# Nanobody swaps against ribosome-binding factor A

The target is ribosome-binding factor A from Aeriscardovia sp.

Target sequence: MGKSEVKEGRIADFIQRTVATAIERDLKDRALRGVTVTEARVTPDLHMAYVYWICPGGGRQEAEEALERAKGKLRSRVARGCGLRTAPSLDFRYDELQDRAMRIEEKIDEALREDEKMEEESSEKRFAGEENPYRDA

Starting nanobody, numbered sequentially along the chain: QVQLVESGGGLVQAGGSLRLSCTASGRTFDKLNFAWFRQAPGKEREFLATVVRRGDITYYMDSVKGRFTISRDKGKNTVYLQMDSLKPEDTAVYYCTAREHRQNSKRYWGQGTQVTVSS

Folding the sequences together gives this model.
Amino acid sequence: MGKSEVKEGRIADFIQRTVATAIERDLKDRALRGVTVTEARVTPDLHMAYVYWICPGGGRQEAEEALERAKGKLRSRVARGCGLRTAPSLDFRYDELQDRAMRIEEKIDEALREDEKMEEESSEKRFAGEENPYRDA
Amino acid sequence: QVQLVESGGGLVQAGGSLRLSCTASGRTFDKLNFAWFRQAPGKEREFLATVVRRGDITYYMDSVKGRFTISRDKGKNTVYLQMDSLKPEDTAVYYCTAREHRQNSKRYWGQGTQVTVSS
């Protein structure tokens, strides 16, 4: 990996963290509450940054519009700390691949919680069925 | 911070097998869900398989179901992708990834390991 590619990677990491932090902490638009920044990439000339995002809880269209409204503010936040004379322009792209992967992973997690509940309820019923009713008043 | 290092890639003949390894550090291994992705030349990256939580539940995309097996070894902080019945279309860079098993967590990526399947 050349030195140019290492610099691109460091700038991309900075952009990802800066945009994600601003969405979480600084921007008040409710449409952005479900947005997760998954990746950022920057062009070799450092003119453009592609910021990939998902919205697993829904509201993708509203979130997309909110990101566009916030683009200037987000670019300004990147500019303050990226160490470049001119900050890259931001291009927000929905991360279809990771959205699908995360939906699958989260459905499995949900099913595991439901199975754990069923096992607990079944075990409780077995113990309750073995109890002598006269024991308790 | 999670660091992921893949190994085990290489050249193999069609019909052969490879086992990829992915060693994780920087966070408690049991709190991570792991997934493998791949990207073939000129194609979009694709999700392949995941192992969720303690390795109790696995899921496979249809393209690899029955041929690939994901597993994990807590004692070695390692996730494996066993790839059997390999085909030339399995040629790709394979990426190990990890997420904390909480909603909307960040995905960490390894650097990738090349797998080349010759006919």

Every structure and outcome here is computed, and none is measured.

## The CDR loops along the target helix

The binder's T50 in CDR2 rests on target E105, while its R99 in CDR3 lies against target M102 and forms salt bridges with E105 and E106. Does T50H/R99N make the binder less effective?

Result: Yes, it is predicted to be less effective. No reliable pose emerges. Lost charge pairing or crowding by histidine could be responsible.

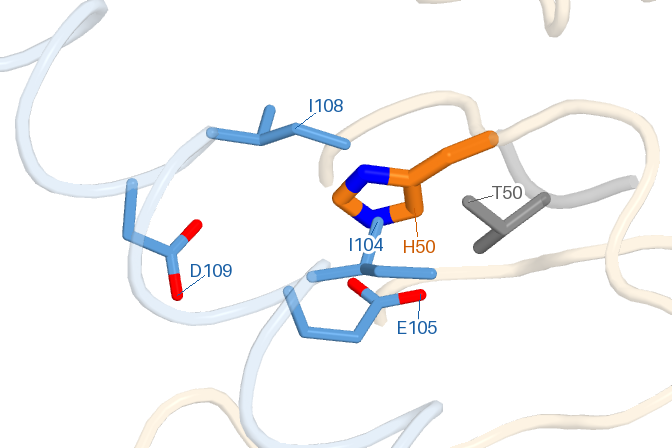
T50H beside target I104, E105, I108 and D109, with the old side chain gray, the new one orange and target residues blue. Throughout, dashed lines are the polar contacts of just the one model drawn; the discussion ignores those that don't recur across predictions.

In CDR2, R53 touches target L112 near the like-charged R113, and R54 grazes target E116. Does R53K/R54W bind better or worse than the starting design?

Result: Worse; predicted binding drops. The placement is uncertain, so contacts cannot explain why.

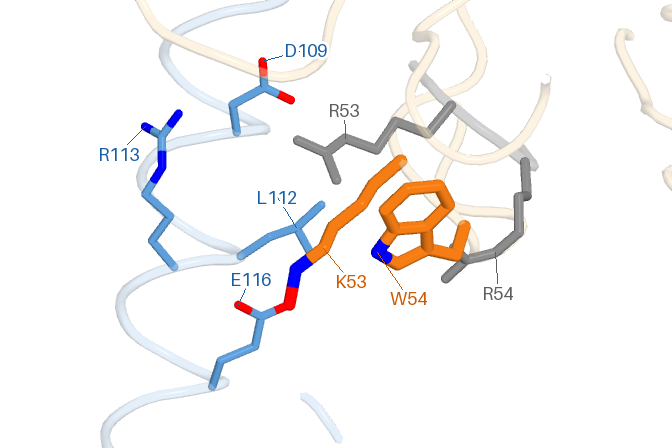
R53K/R54W beside target D109, L112, R113 and E116.

The binder's R107 in CDR3 leans on and hydrogen-bonds to target Q98, and pairs with E105. If I introduce R107K, does binding go down?

Result: Yes, it is predicted to drop, with no dependable pose. Lysine keeps the charge, so arginine's reach and branched hydrogen-bonding tip probably matter.

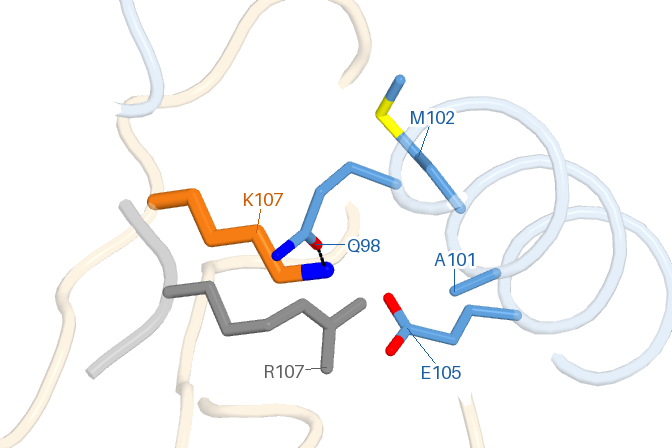
R107K beside target Q98, A101, M102 and E105.

V52 in CDR2 sits against target I108. N104 in CDR3 touches target P56 and makes a backbone hydrogen bond with E106. If we make V52F/N104I, do we lose affinity?

Result: Yes, predicted affinity falls. The complex is poorly defined. Phenylalanine may be too large for valine's place, but neither swap is tested alone.

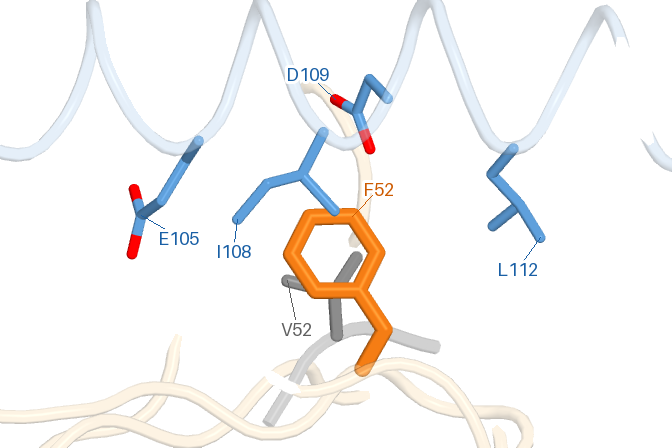
V52F beside target E105, I108, D109 and L112.

The binder's N104 contacts target P56 and E106, and its R107 contacts target Q98 and E105. Gain, loss or no change from N104D/R107L?

Result: A predicted loss, without a trustworthy pose. Adding a negative charge and removing a positive one probably suits this acidic stretch badly.

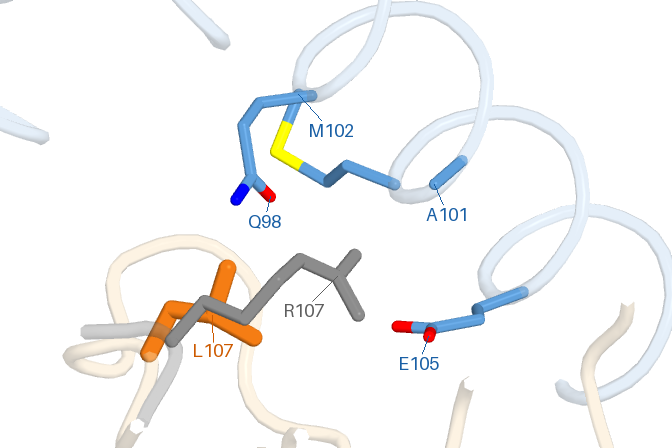
R107L beside target Q98, A101, M102 and E105.

The binder's R99 and R107 both pair with target E105, and R99 also with E106. Would R99W/R107W disrupt binding?

Result: Yes, modelled binding suffers, and the start remains the best design so far. No clear pose forms, perhaps because bulky, neutral rings cannot replace the salt bridges.

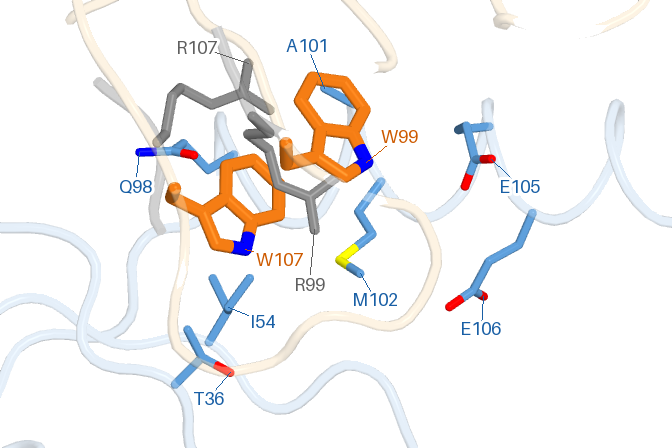
R99W/R107W beside target T36, I54, Q98, A101, M102, E105 and E106.

## Within CDR3

The binder's R102 has no lasting target contact, and its S105 only brushes target M102. Does R102G/S105G make the binder less effective?

Result: No, it is predicted to be more effective, and becomes the best design so far. G102 grazes target E106, and G105 skims target T36, I54, P56 and M102. The binder's R54 now rests on target E116, while its R107 loses the hydrogen bond to Q98. Glycine may let the loop settle more easily, though either swap could be responsible.

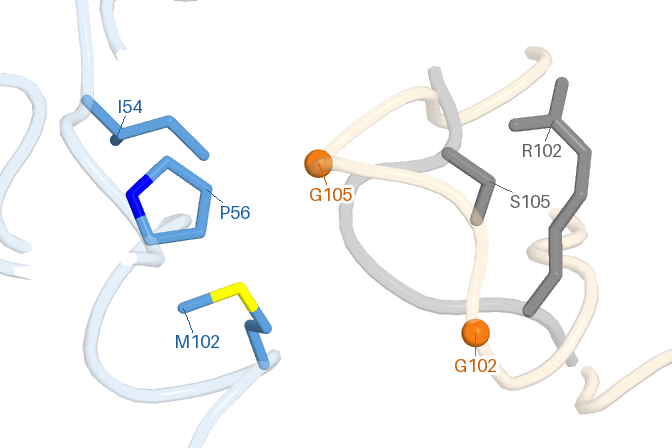
R102G/S105G beside target I54, P56 and M102.

The binder's Q103 makes no consistent contact with the target. Does Q103G bind better or worse than the best design so far?

Result: Better; predicted binding improves, and the swap is kept. G103 makes no consistent contact either, so any explanation is indirect, perhaps greater freedom for the backbone to turn.

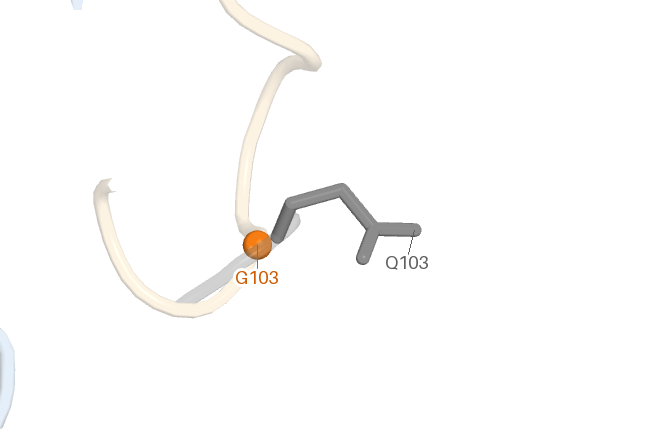
Q103G, with no target residue close enough to draw.

The binder's R99 still lies on target M102 and bridges to E105 and E106. If I introduce R99G, does binding go down?

Result: Yes, it is predicted to drop sharply. Those contacts vanish, as does a backbone hydrogen bond from binder G102 to target E106. The arginine appears to anchor the loop to the acidic helix.

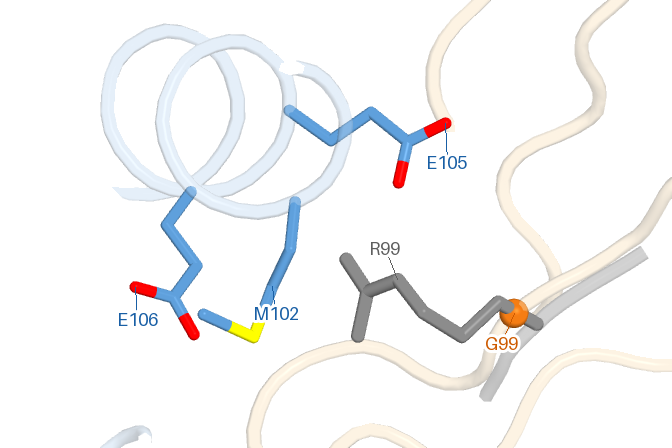
R99G beside target M102, E105 and E106.

## Around CDR1 and CDR2

N33 in CDR1 hydrogen-bonds to target D109, and T50 in CDR2 touches and hydrogen-bonds to target E105. If we make N33G/T50A, do we lose affinity?

Result: No, we gain predicted affinity, and both swaps carry forward. G33 has no lasting contact, and A50 only grazes target E105 and I108. However, the binder's R53, I57 and Y59 gain packing against target L112, A111 and I108, respectively. Its V52 leaves target D109, and its R54 loses a salt bridge to E116. Smaller side chains may let CDR2 fit more closely against the helix's hydrophobic face.

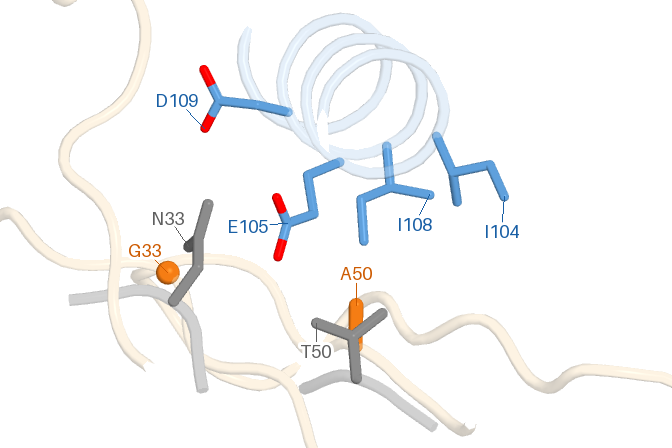
N33G/T50A beside target I104, E105, I108 and D109.

The binder's V52 now nestles against target I108 and L112, and its R107 pairs with target E105. Gain, loss or no change from V52W/R107S?

Result: A large predicted loss. The candidate cannot be placed reliably. Tryptophan may overfill the site, and serine cannot supply the salt bridge.

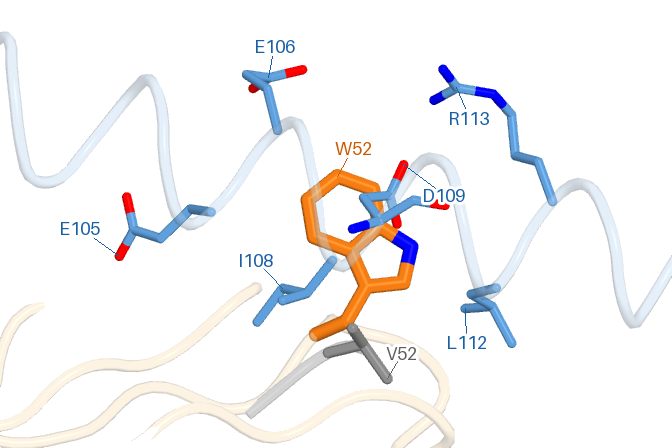
V52W, laid onto the earlier design's pose, beside target E105, E106, I108, D109, L112 and R113.

The binder's A50 lightly touches target E105 and I108, and its R99 engages target M102, E105 and E106. Would A50V/R99F disrupt binding?

Result: Yes, predicted binding is severely disrupted, leaving no credible pose. Given R99G, losing the arginine could be enough, so valine's own effect is unknown.

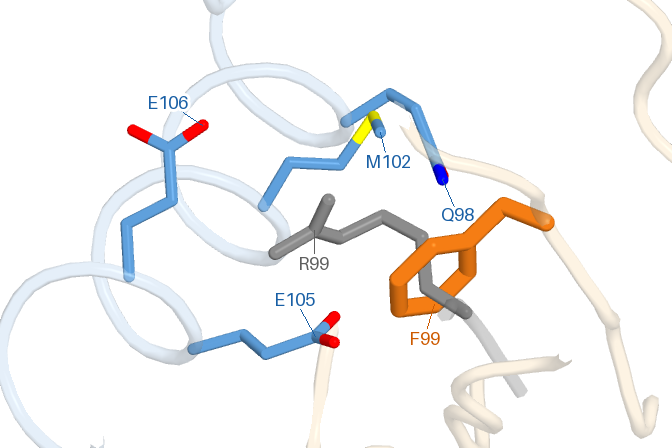
R99F beside target Q98, M102, E105 and E106.

A35 in CDR1 just reaches target E105, and D56 in CDR2 brushes target L112. Does A35L/D56L make the binder less effective?

Result: Yes, it is predicted to be far less effective. Leucine may not fit at position 35, but without a settled pose the cause stays open.

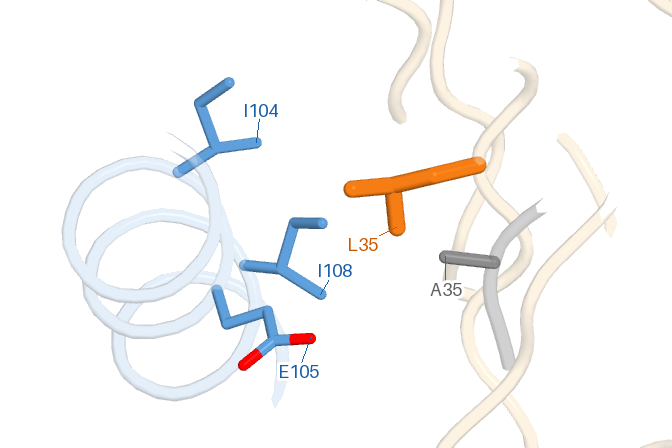
A35L beside target I104, E105 and I108.

The binder's A50 skims target E105 and I108, while its R54 lies on target L112 and pairs with E119. Does A50H/R54N bind better or worse than the best design so far?

Result: Much worse; predicted binding drops steeply, and the pose is unreliable. Histidine may crowd the helix, while asparagine gives up the charge that suits target E119.

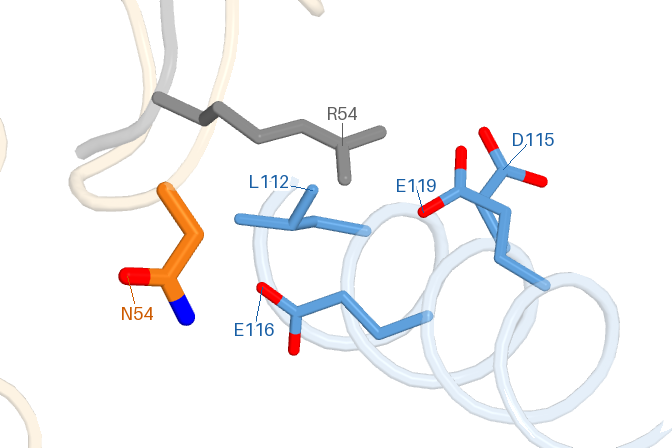
R54N, laid onto the earlier design's pose, beside target L112, D115, E116 and E119.

The binder's R53 forms salt bridges with target D109 and E116, its R54 with E119, and both rest on L112. If I introduce R53S/R54Y, does binding go down?

Result: Yes, it is predicted to drop a long way. Neither new residue holds a contact, and binder I57 comes away from target I108. The arginines probably suit this patch because their long stems cover leucine while their tips reach acids.

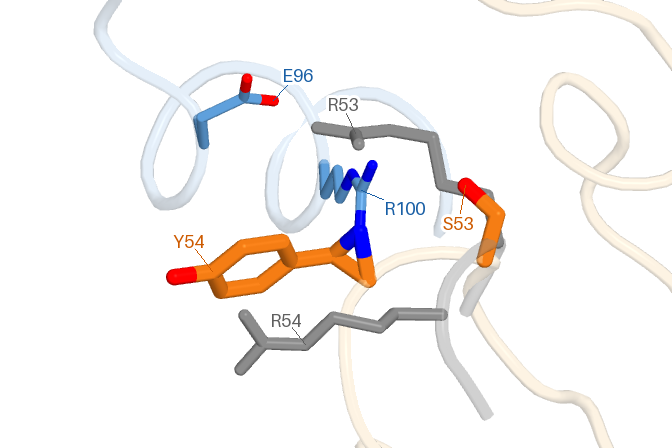
R53S/R54Y, with the old binder laid onto the new pose, beside target E96 and R100.

G33 in CDR1 has no regular target contact. If we make G33N, restoring the starting residue, do we lose affinity?

Result: Yes, predicted affinity falls. N33 merely grazes target E105. The binder's V52 and R53 lose their packing on target L112, and R53 loses its bridge to E116. Glycine therefore helps in its own right when A50 is present, probably by leaving room for CDR2 to seat.

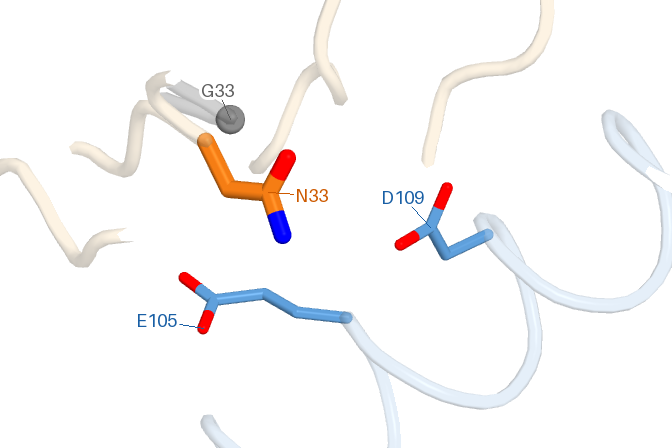
G33N beside target E105 and D109.

## The CDR3 tip near target T36 and P56

The binder's N104 now makes a backbone hydrogen bond with target T36. Gain, loss or no change from N104Y?

Result: A predicted loss. Y104 only brushes target T36 and P56, and binder Y59 loses its packing on target I108. The larger ring may shift the loop and the binder with it.

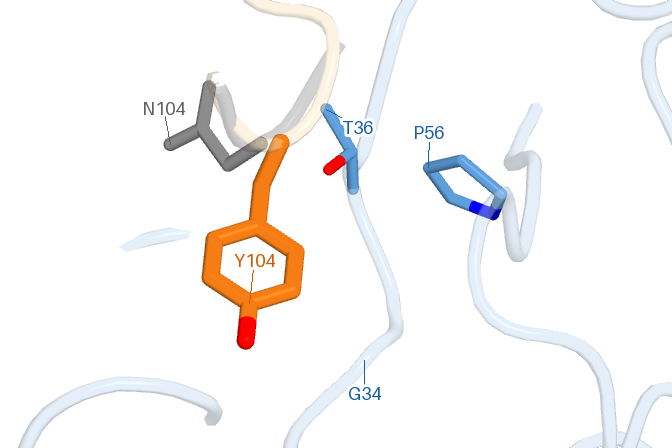
N104Y beside target G34, T36 and P56.

The binder's R54 contacts target L112 and E119, while its G105 skims target T36, I54, P56 and M102. Would R54N/G105Y disrupt binding?

Result: Yes, modelled binding weakens. Y105 presses against target P56 and M102, binder V52 regains target D109, and binder R107 again hydrogen-bonds to Q98. But N54 only grazes target L112 and E116, with no bridge to E119. The binder also loses Y59's packing on I108 and N104's backbone bond to T36. These losses seem to outweigh the gains, though neither swap is isolated.

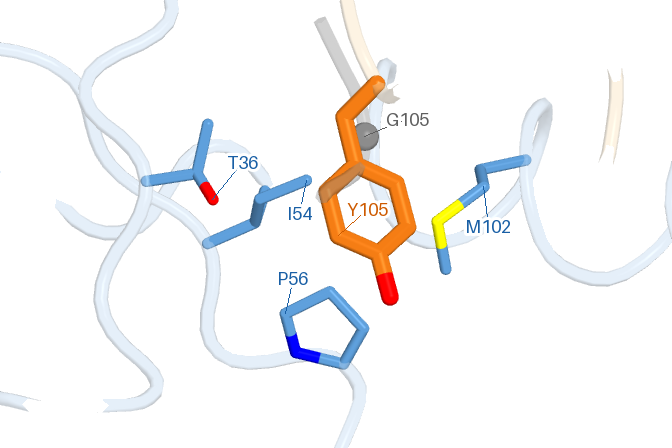
G105Y beside target T36, I54, P56 and M102.

## The whole interface

The best design overall carries N33G/T50A/R102G/Q103G/S105G. It is predicted to bind far better than the start, with a confidently modelled interface.

Final sequence: QVQLVESGGGLVQAGGSLRLSCTASGRTFDKLGFAWFRQAPGKEREFLAAVVRRGDITYYMDSVKGRFTISRDKGKNTVYLQMDSLKPEDTAVYYCTAREHGGNGKRYWGQGTQVTVSS

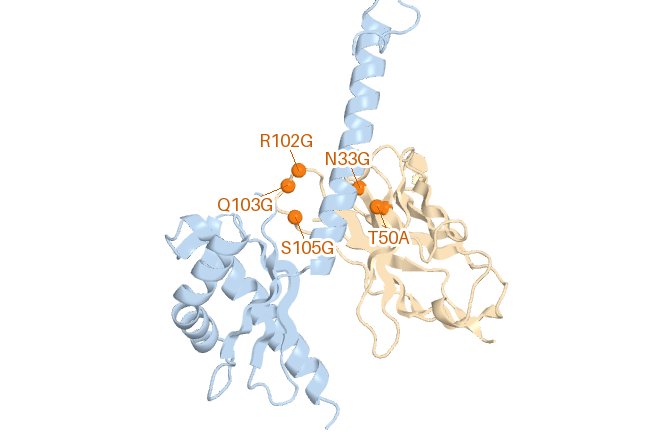
The final complex, with the target pale blue, the binder pale orange and side chains that differ from the start as orange spheres.

The predictions favor a binder that matches both the acidic and the hydrophobic residues of the target helix. Binder R99 pairs with target E105 and E106, R107 with E105, R53 with D109 and E116, and R54 with E119. Single swaps support arginine at 99 and 107, while the evidence at 53 and 54 comes from paired swaps. Binder H101, never varied, hydrogen-bonds to target E106, D109 and R113.

The target's L97, A101, I104, I108, A111 and L112 are covered largely by the binder's F37, F47, V52, I57 and Y59, with binder W109 against target Q98.

Around these contacts, the predictions favor small binder residues: glycine at 33 and 103, the glycine pair at 102 and 105, and alanine at 50 alongside G33. They disfavor removing the salt-bridging arginines, even for lysine at 107, and placing tyrosine at 104. Candidates with added bulk at 35, 50 or 52 also fare worse, though each carries a second swap.